# Editing a minibinder against RNA 2',3'-cyclic phosphodiesterase

The target is RNA 2',3'-cyclic phosphodiesterase from Alicyclobacillus.

Target sequence: MPRLFFGLELPADWKSSLHQVQTSLQARHVHASAWSNPELLHITVLFLGVVEDADQDAIVEAGEQVARLVTPIRLTTGSLGQFSRNKVFWLGLSRNDSDWDKLQALHQAVKGAVLERLPLDLDEKHYRPHITLARKLSTQVDVERLPTPAPLSAVIPDLCLFESTRIDGQLQYPVRARFALSATE

Starting binder: SKEREEILKELLEMLKKMYKEAKKRASKTKEGSDDHEAIQDIATILLVLIFMVRRMLIREAKQ

The predicted pose of the binder on its target:
Amino acid sequence: MPRLFFGLELPADWKSSLHQVQTSLQARHVHASAWSNPELLHITVLFLGVVEDADQDAIVEAGEQVARLVTPIRLTTGSLGQFSRNKVFWLGLSRNDSDWDKLQALHQAVKGAVLERLPLDLDEKHYRPHITLARKLSTQVDVERLPTPAPLSAVIPDLCLFESTRIDGQLQYPVRARFALSATE
Amino acid sequence: SKEREEILKELLEMLKKMYKEAKKRASKTKEGSDDHEAIQDIATILLVLIFMVRRMLIREAKQ
């Protein structure tokens, strides 16, 4: 029974820049015991959790349905932040320089398409898109004292279905399916 | 039906115009203000409606 989530792959040329952001934060004494592997950086659209094998085809169909309705999404990175309760440190998106409303609508559309097909218990909290940089923060971080990283910008062409798994003890996010955001104007 | 498809296309064009107006109004508000947040939420809802109408058009064409 795989753990699955819908998400957006980041451009390959973002990975080195985001790794430099992580290194800079460590040098500024942001202490966490689980810094994200730069190769695994992504934006989650909808977390599904553990999914039964029999339900996987319905999840793929939901992704296919939604991708035909949405055009590619412009993303620009923004400010650093943290979820203090979850001990997660993240890089956010610029609302003004991203297709913020489209990303919010994509989340709602994917959630709706999944729930049409499967009675899953999905998160009802407000969707806060971000790039997780580290987990298991040791202390709260004074984010206002940290410099805002140089913005990265790209147009994201695909919605992906990822599996969250461990291969030889290492966390991996293999892509189960990739759906082109192919709506016509 | 041909009539239903034409009604859906008209609705889609109306929603697109409303969405463009919401985005225009958002650009005239201060980022982080209550007005900006409200207009952005409206823009999101309009896109969800646009997606719904696009889906209806796809289903109509496939019947």

All structures and changes in binding described here are computed by a model rather than measured.

## Round 1. What does Q40R do in the binder's second helix?

Prediction: The modelled interaction gets stronger, and this variant replaces the starting design as the reference, the design that further edits build on. Binder Q40 only grazes target D101. The longer, positive arginine forms a salt bridge with D101, lies against it and target W100, and hydrogen-bonds to the backbone of target R95. These gains apparently outweigh the nearby positive charge of R95 and the contacts that binder Y19 and K23 lose with D101.

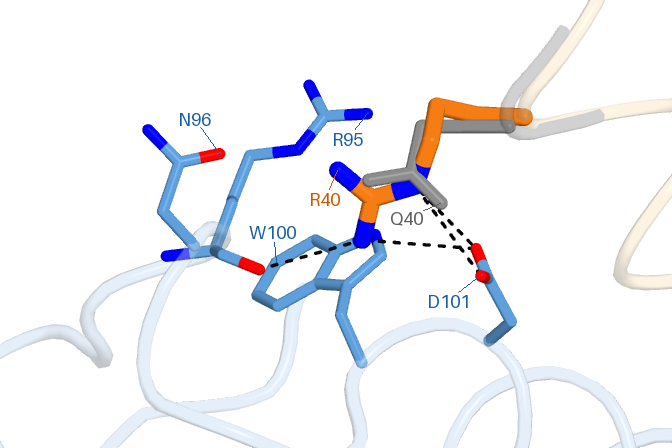
Q40R beside target R95, N96, W100 and D101, with the old side chain gray, the new one orange and target residues blue. Here and below, any dashes link polar atoms that lie close in one sampled model; the text counts only contacts that most of the models share.

## Round 2. How does the binder fare with R40S and R54I?

Prediction: It scores far below the reference. Serine at binder position 40 has no lasting contact with the target. Further along the second helix, I54 still touches target L69, but cannot hydrogen-bond to its backbone and no longer reaches target A183. Binder Y19 and K23 pick up polar contacts with target D101, evidently too little to compensate. Losing either arginine could account for the drop.

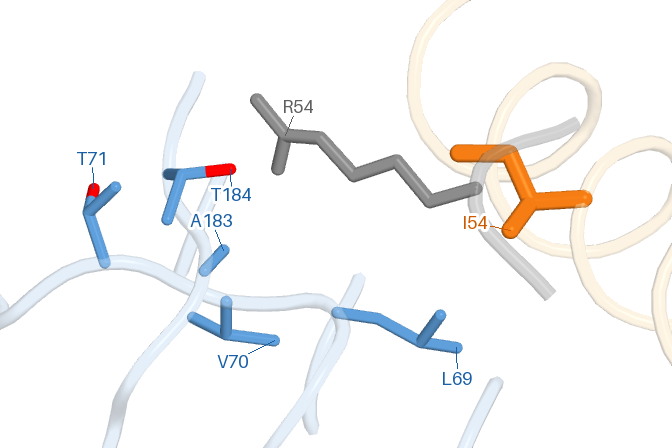
R54I with target L69, V70, T71, A183 and T184.

## Round 3. What follows from R54Y?

Prediction: The variant is far less likely to bind, by the model, and is set aside. In the reference, binder R54 donates a hydrogen bond to the backbone of target L69 and rests against L69 and A183. The variant cannot be placed reliably on the target, so its contacts are unknown. A rigid, neutral ring may be a poor substitute for arginine's flexible reach and charged tip.

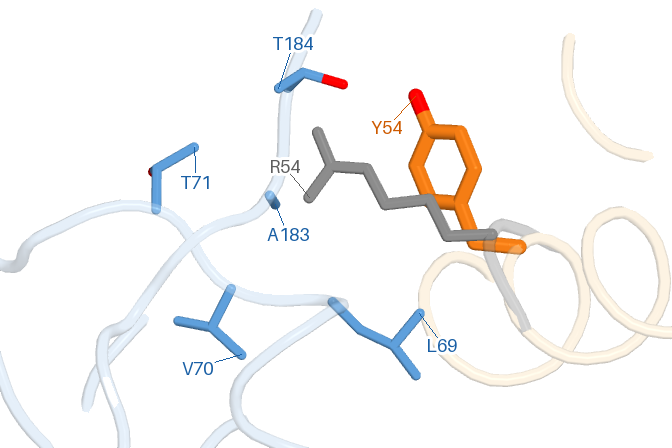
R54Y near target L69, V70, T71, A183 and T184.

## Round 4. What happens when K16I accompanies R55K?

Prediction: The pair is predicted to destabilize the complex, so the reference stands. In the binder's first helix, K16I removes a marginal contact with target E185. In the second, K55 keeps the salt bridge to target E116 and the packing against Q65 and L69, but loses the hydrogen bond to Q65. That bond need not be the cause, since the effect of K16I cannot be separated out.

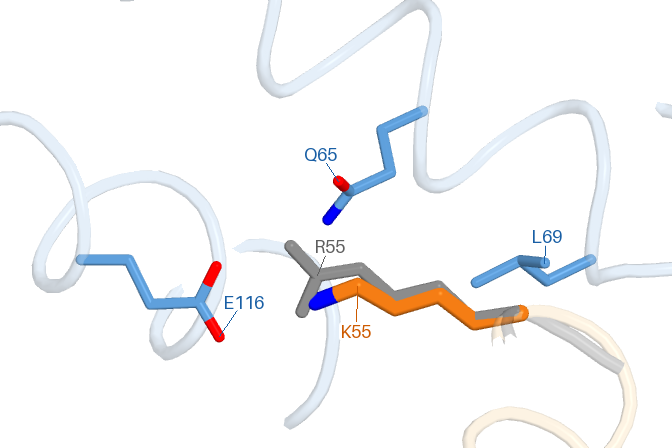
R55K with target Q65, L69 and E116.

## Round 5. How do A43F and L47V affect the complex?

Prediction: The modelled interaction gets weaker, and neither edit is kept. Both sit midway along the binder's second helix. F43 touches target D101 just as alanine does, while the shorter V47 retains target D101 and A105 but loses K102. Binder Y19 regains its hold on D101, but binder R40 loses its salt bridge there and its packing against target W100 and D101. The bulky ring may crowd this arginine, though the smaller valine could also contribute.

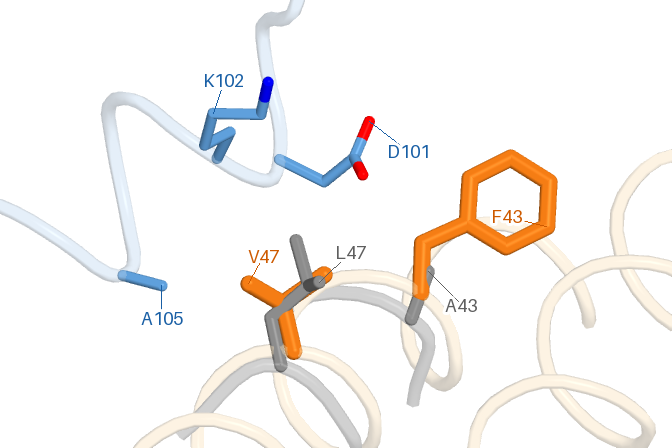
L47V and A43F beside target D101, K102 and A105.

## Round 6. What is the effect of E13H?

Prediction: The variant scores about level with the reference, which stays in place. Neither glutamate nor histidine at this position in the binder's first helix makes a persistent target contact, which probably explains why removing the negative charge matters so little.

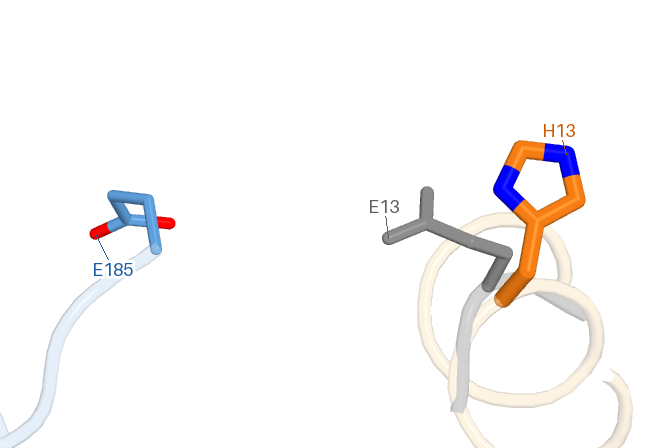
E13H shown with target E185.

## Round 7. Where do R40A and L47E leave the design?

Prediction: It is expected to be a much weaker binder and is dropped. The model finds no dependable arrangement for the complex, so any explanation rests on the reference. Alanine cannot supply the salt bridge and hydrogen bond of binder R40, and E47 would put a negative charge near target D101, albeit also near the positive K102. Either edit, or both, may be responsible.

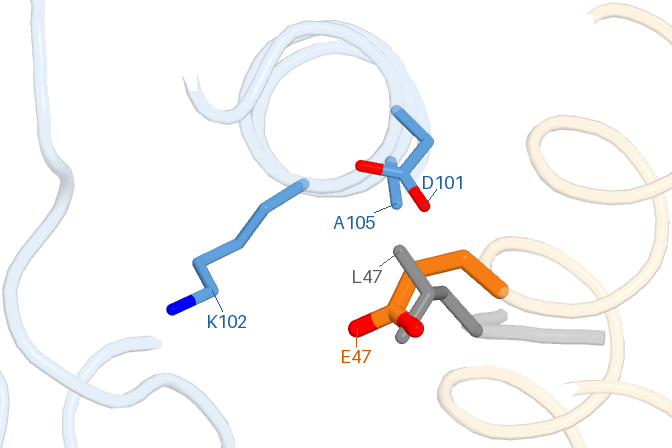
L47E with target D101, K102 and A105.

## Round 8. What comes of pairing K23L with F51Y?

Prediction: This pair scores below the reference and is not carried forward. Binder F51 sits on a hydrophobic patch formed by target L69, V70, A105 and A109. Tyrosine loses the A109 contact, perhaps because its hydroxyl suits these nonpolar surroundings poorly. Binder position 23 only skims target D101 with either side chain, but binder R40 also stops packing against D101, so the cost cannot be assigned to F51Y alone.

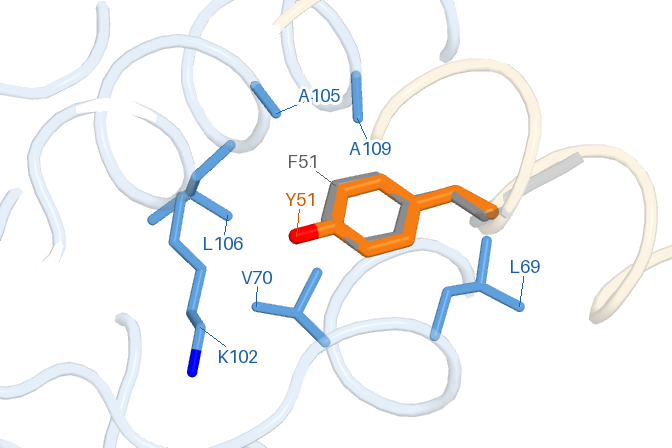
F51Y among target L69, V70, K102, A105, L106 and A109.

## Round 9. How does the interface respond to R55L?

Prediction: The modelled interaction is essentially unchanged, and the reference keeps R55. Leucine still lies against target Q65 and L69, while giving up the hydrogen bond to Q65 and the salt bridge to E116. It also removes a positive charge from the vicinity of target R117. That relief may offset the losses, or these polar contacts may simply be worth little.

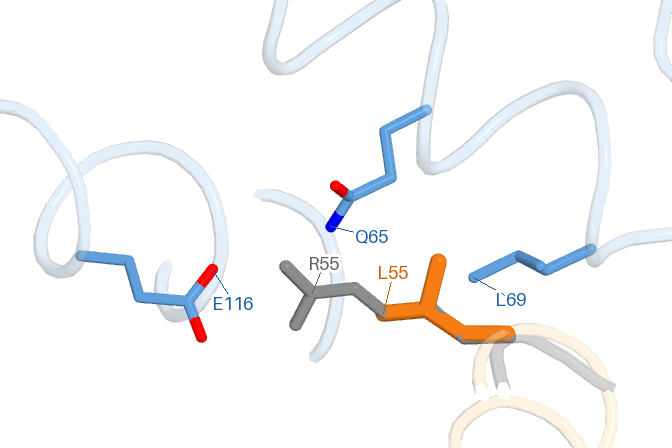
R55L beside target Q65, L69 and E116.

## Round 10. What do S27R and L47N do together?

Prediction: They are predicted to stabilize the complex, and both join Q40R in the new reference. In the binder's first helix, S27 has no regular partner, whereas R27 reaches target loop residue N96 and hydrogen-bonds to its backbone. Binder N47 touches only target K102, losing leucine's contacts with D101 and A105.

Elsewhere, binder Y19 regains its hydrogen bond to target D101, binder E31 trades a hydrogen bond to target N96 for a salt bridge with R95, and binder R40 loses some packing. The added grip on the loop is a plausible source of the gain, but neither edit is tested alone.

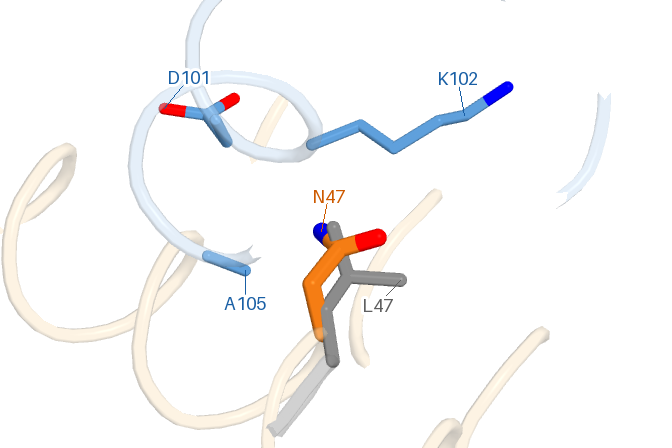
L47N near target D101, K102 and A105.

## Round 11. What does V48L change?

Prediction: The variant is about as likely to bind as the reference, by the model, and is not adopted. In the binder's second helix, V48 touches target A105, and the longer leucine extends to Q108 and A109 as well. Meanwhile, binder Y19 loses its hydrogen bond to target D101. The two effects may cancel, so wider contact need not mean stronger predicted binding.

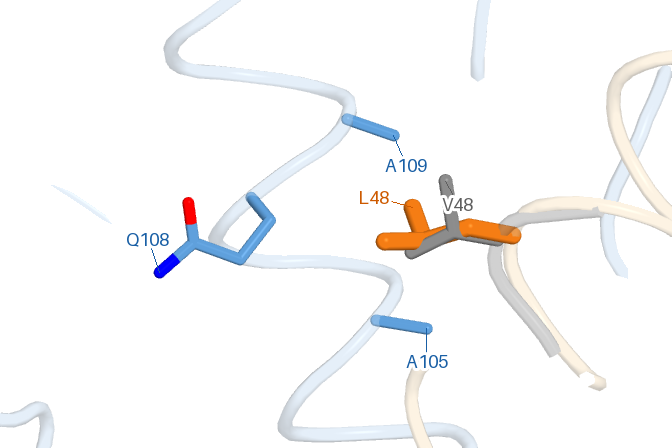
V48L with target A105, Q108 and A109.

## Round 12. What if V48L comes with H36Q?

Prediction: The modelled interaction weakens, and the reference is retained. Binder L48 again spans target A105, Q108 and A109, while binder position 36 shifts its faint contact from target R95 to N96. Binder Y19 lets go of target D101 and binder E31 loses its salt bridge with R95, although binder R40 and N47 gain contacts. Since V48L alone is neutral, the cost probably comes from H36Q or from the combination.

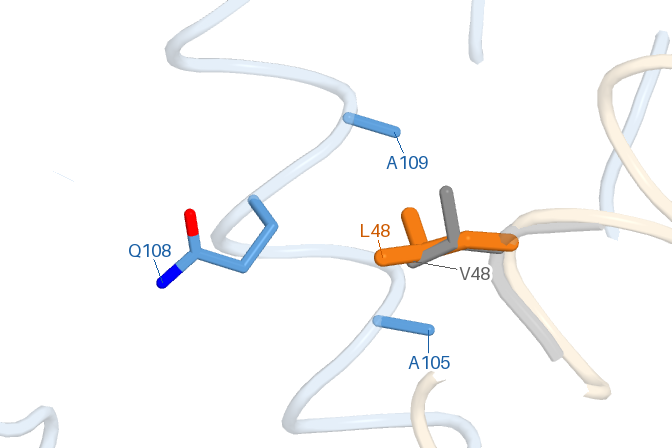
V48L, from the variant with H36Q, beside target A105, Q108 and A109.

## Round 13. And if V48L comes with E37D?

Prediction: The predicted stability of the complex hardly moves, so neither edit is kept. Aspartate at binder position 37 preserves the salt bridge to target R95, suggesting that charge matters more than length here. Binder L48 makes the same wider contacts as before. New contacts elsewhere, including a salt bridge from binder R27 to target D97, may be balanced by the loss of binder Y19's hydrogen bond to target D101.

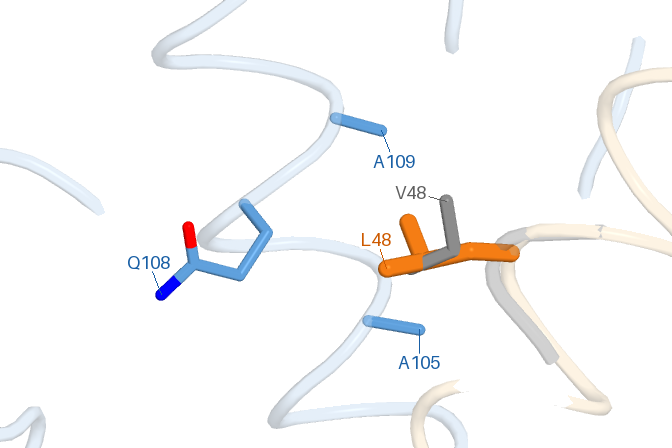
V48L, from the variant with E37D, beside target A105, Q108 and A109.

## Round 14. How does the design do with E31D and R54Y?

Prediction: It scores far below the reference and is discarded. No trustworthy structure of the complex emerges. Shortening binder loop residue E31 might strain its salt bridge with target R95, while R54Y removes the arginine that holds the backbone of target L69. R54Y is the likelier cause, given its large effect alone in round 3.

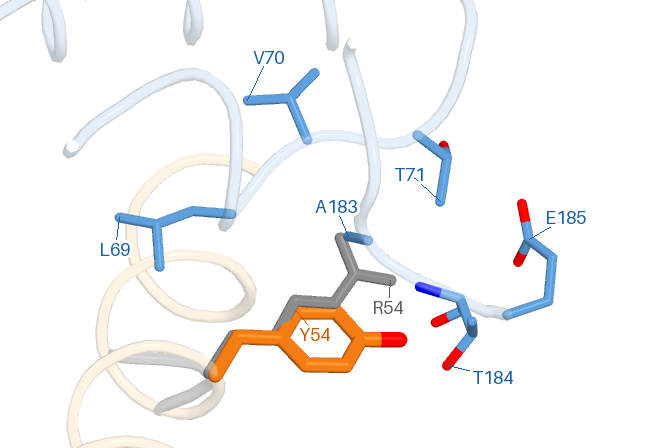
R54Y, laid onto the earlier design's pose, with target L69, V70, T71, A183, T184 and E185.

## Round 15. What results from R27K with D34P?

Prediction: The variant is expected to bind about as well as the reference, which remains unchanged. Binder K27 keeps the positive charge but only brushes target N96, losing the backbone hydrogen bond. Position 34, early in the binder's second helix, has no sustained target contact either way, and binder R40 regains contact with target W100. The hydrogen bond to N96 therefore seems dispensable, at least in this combination.

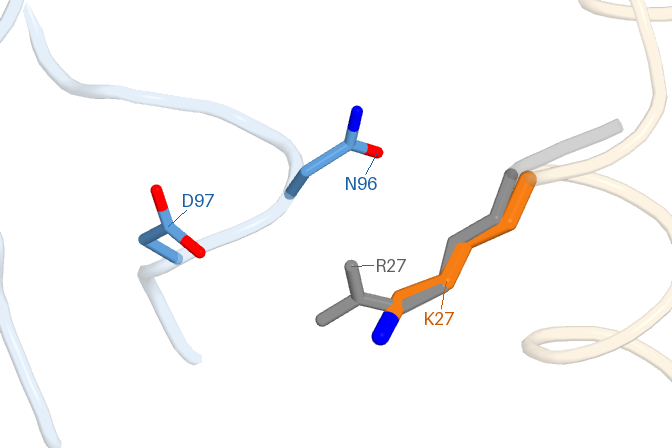
R27K with target N96 and D97.

## Round 16. What is the outcome of R27D with R55F?

Prediction: The variant is less likely to bind, by the model, and is not kept. Binder D27 makes only glancing contact with target N96, and binder E31 loses its salt bridge to target R95. Binder F55 rests against target Q65 and L69 without arginine's polar bonds. Since leucine is tolerated there in round 9, charge reversal near the acidic target D97 is a reasonable suspect, although the bulk of phenylalanine could also matter.

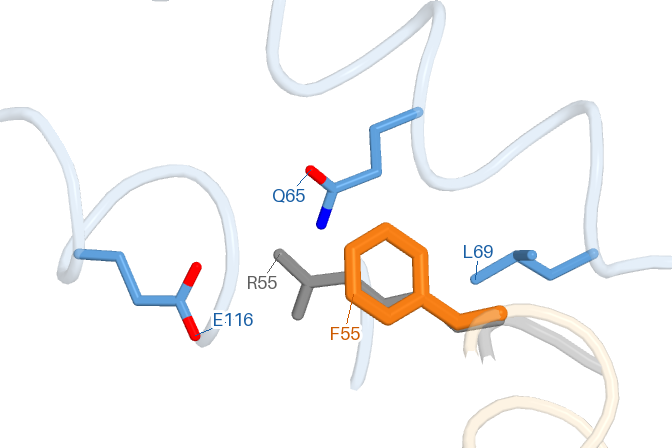
R55F near target Q65, L69 and E116.

## Which design comes out best?

The reference from round 10, carrying S27R, Q40R and L47N, is the best overall. It is expected to be a stronger binder than the starting design, and its interface is predicted with confidence.

Final binder: SKEREEILKELLEMLKKMYKEAKKRARKTKEGSDDHEAIRDIATILNVLIFMVRRMLIREAKQ

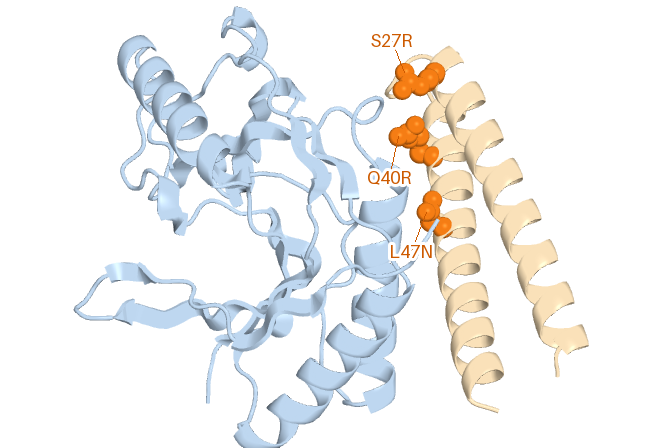
The whole final complex, with the target pale blue, the binder pale orange and the side chains changed by S27R, Q40R and L47N as orange spheres.

## What does this target want from a binder?

The predictions favor arginine at binder positions 40 and 54. R40, the only edit to help on its own, links target D101 and the backbone of R95, while R54 holds the backbone of target L69. Every variant replacing either scores far lower. Between them, binder F51 covers the hydrophobic patch around target L69, V70, A105 and A109, with T44 and V48 packing alongside.

Near the target's R95 and N96 loop, the model favors a positive side chain at binder position 27, introduced together with N47, and the best design keeps acids at 31 and 37 facing R95. Binder positions 48 and 55 each accept leucine without predicted gain.

The predictions argue most clearly against tyrosine at binder position 54. Paired edits also count against small residues at 40, acids at 27 or 47, F43 with V47, Y51 with L23, I16 with K55, and Q36 with L48, though the share of each edit remains uncertain.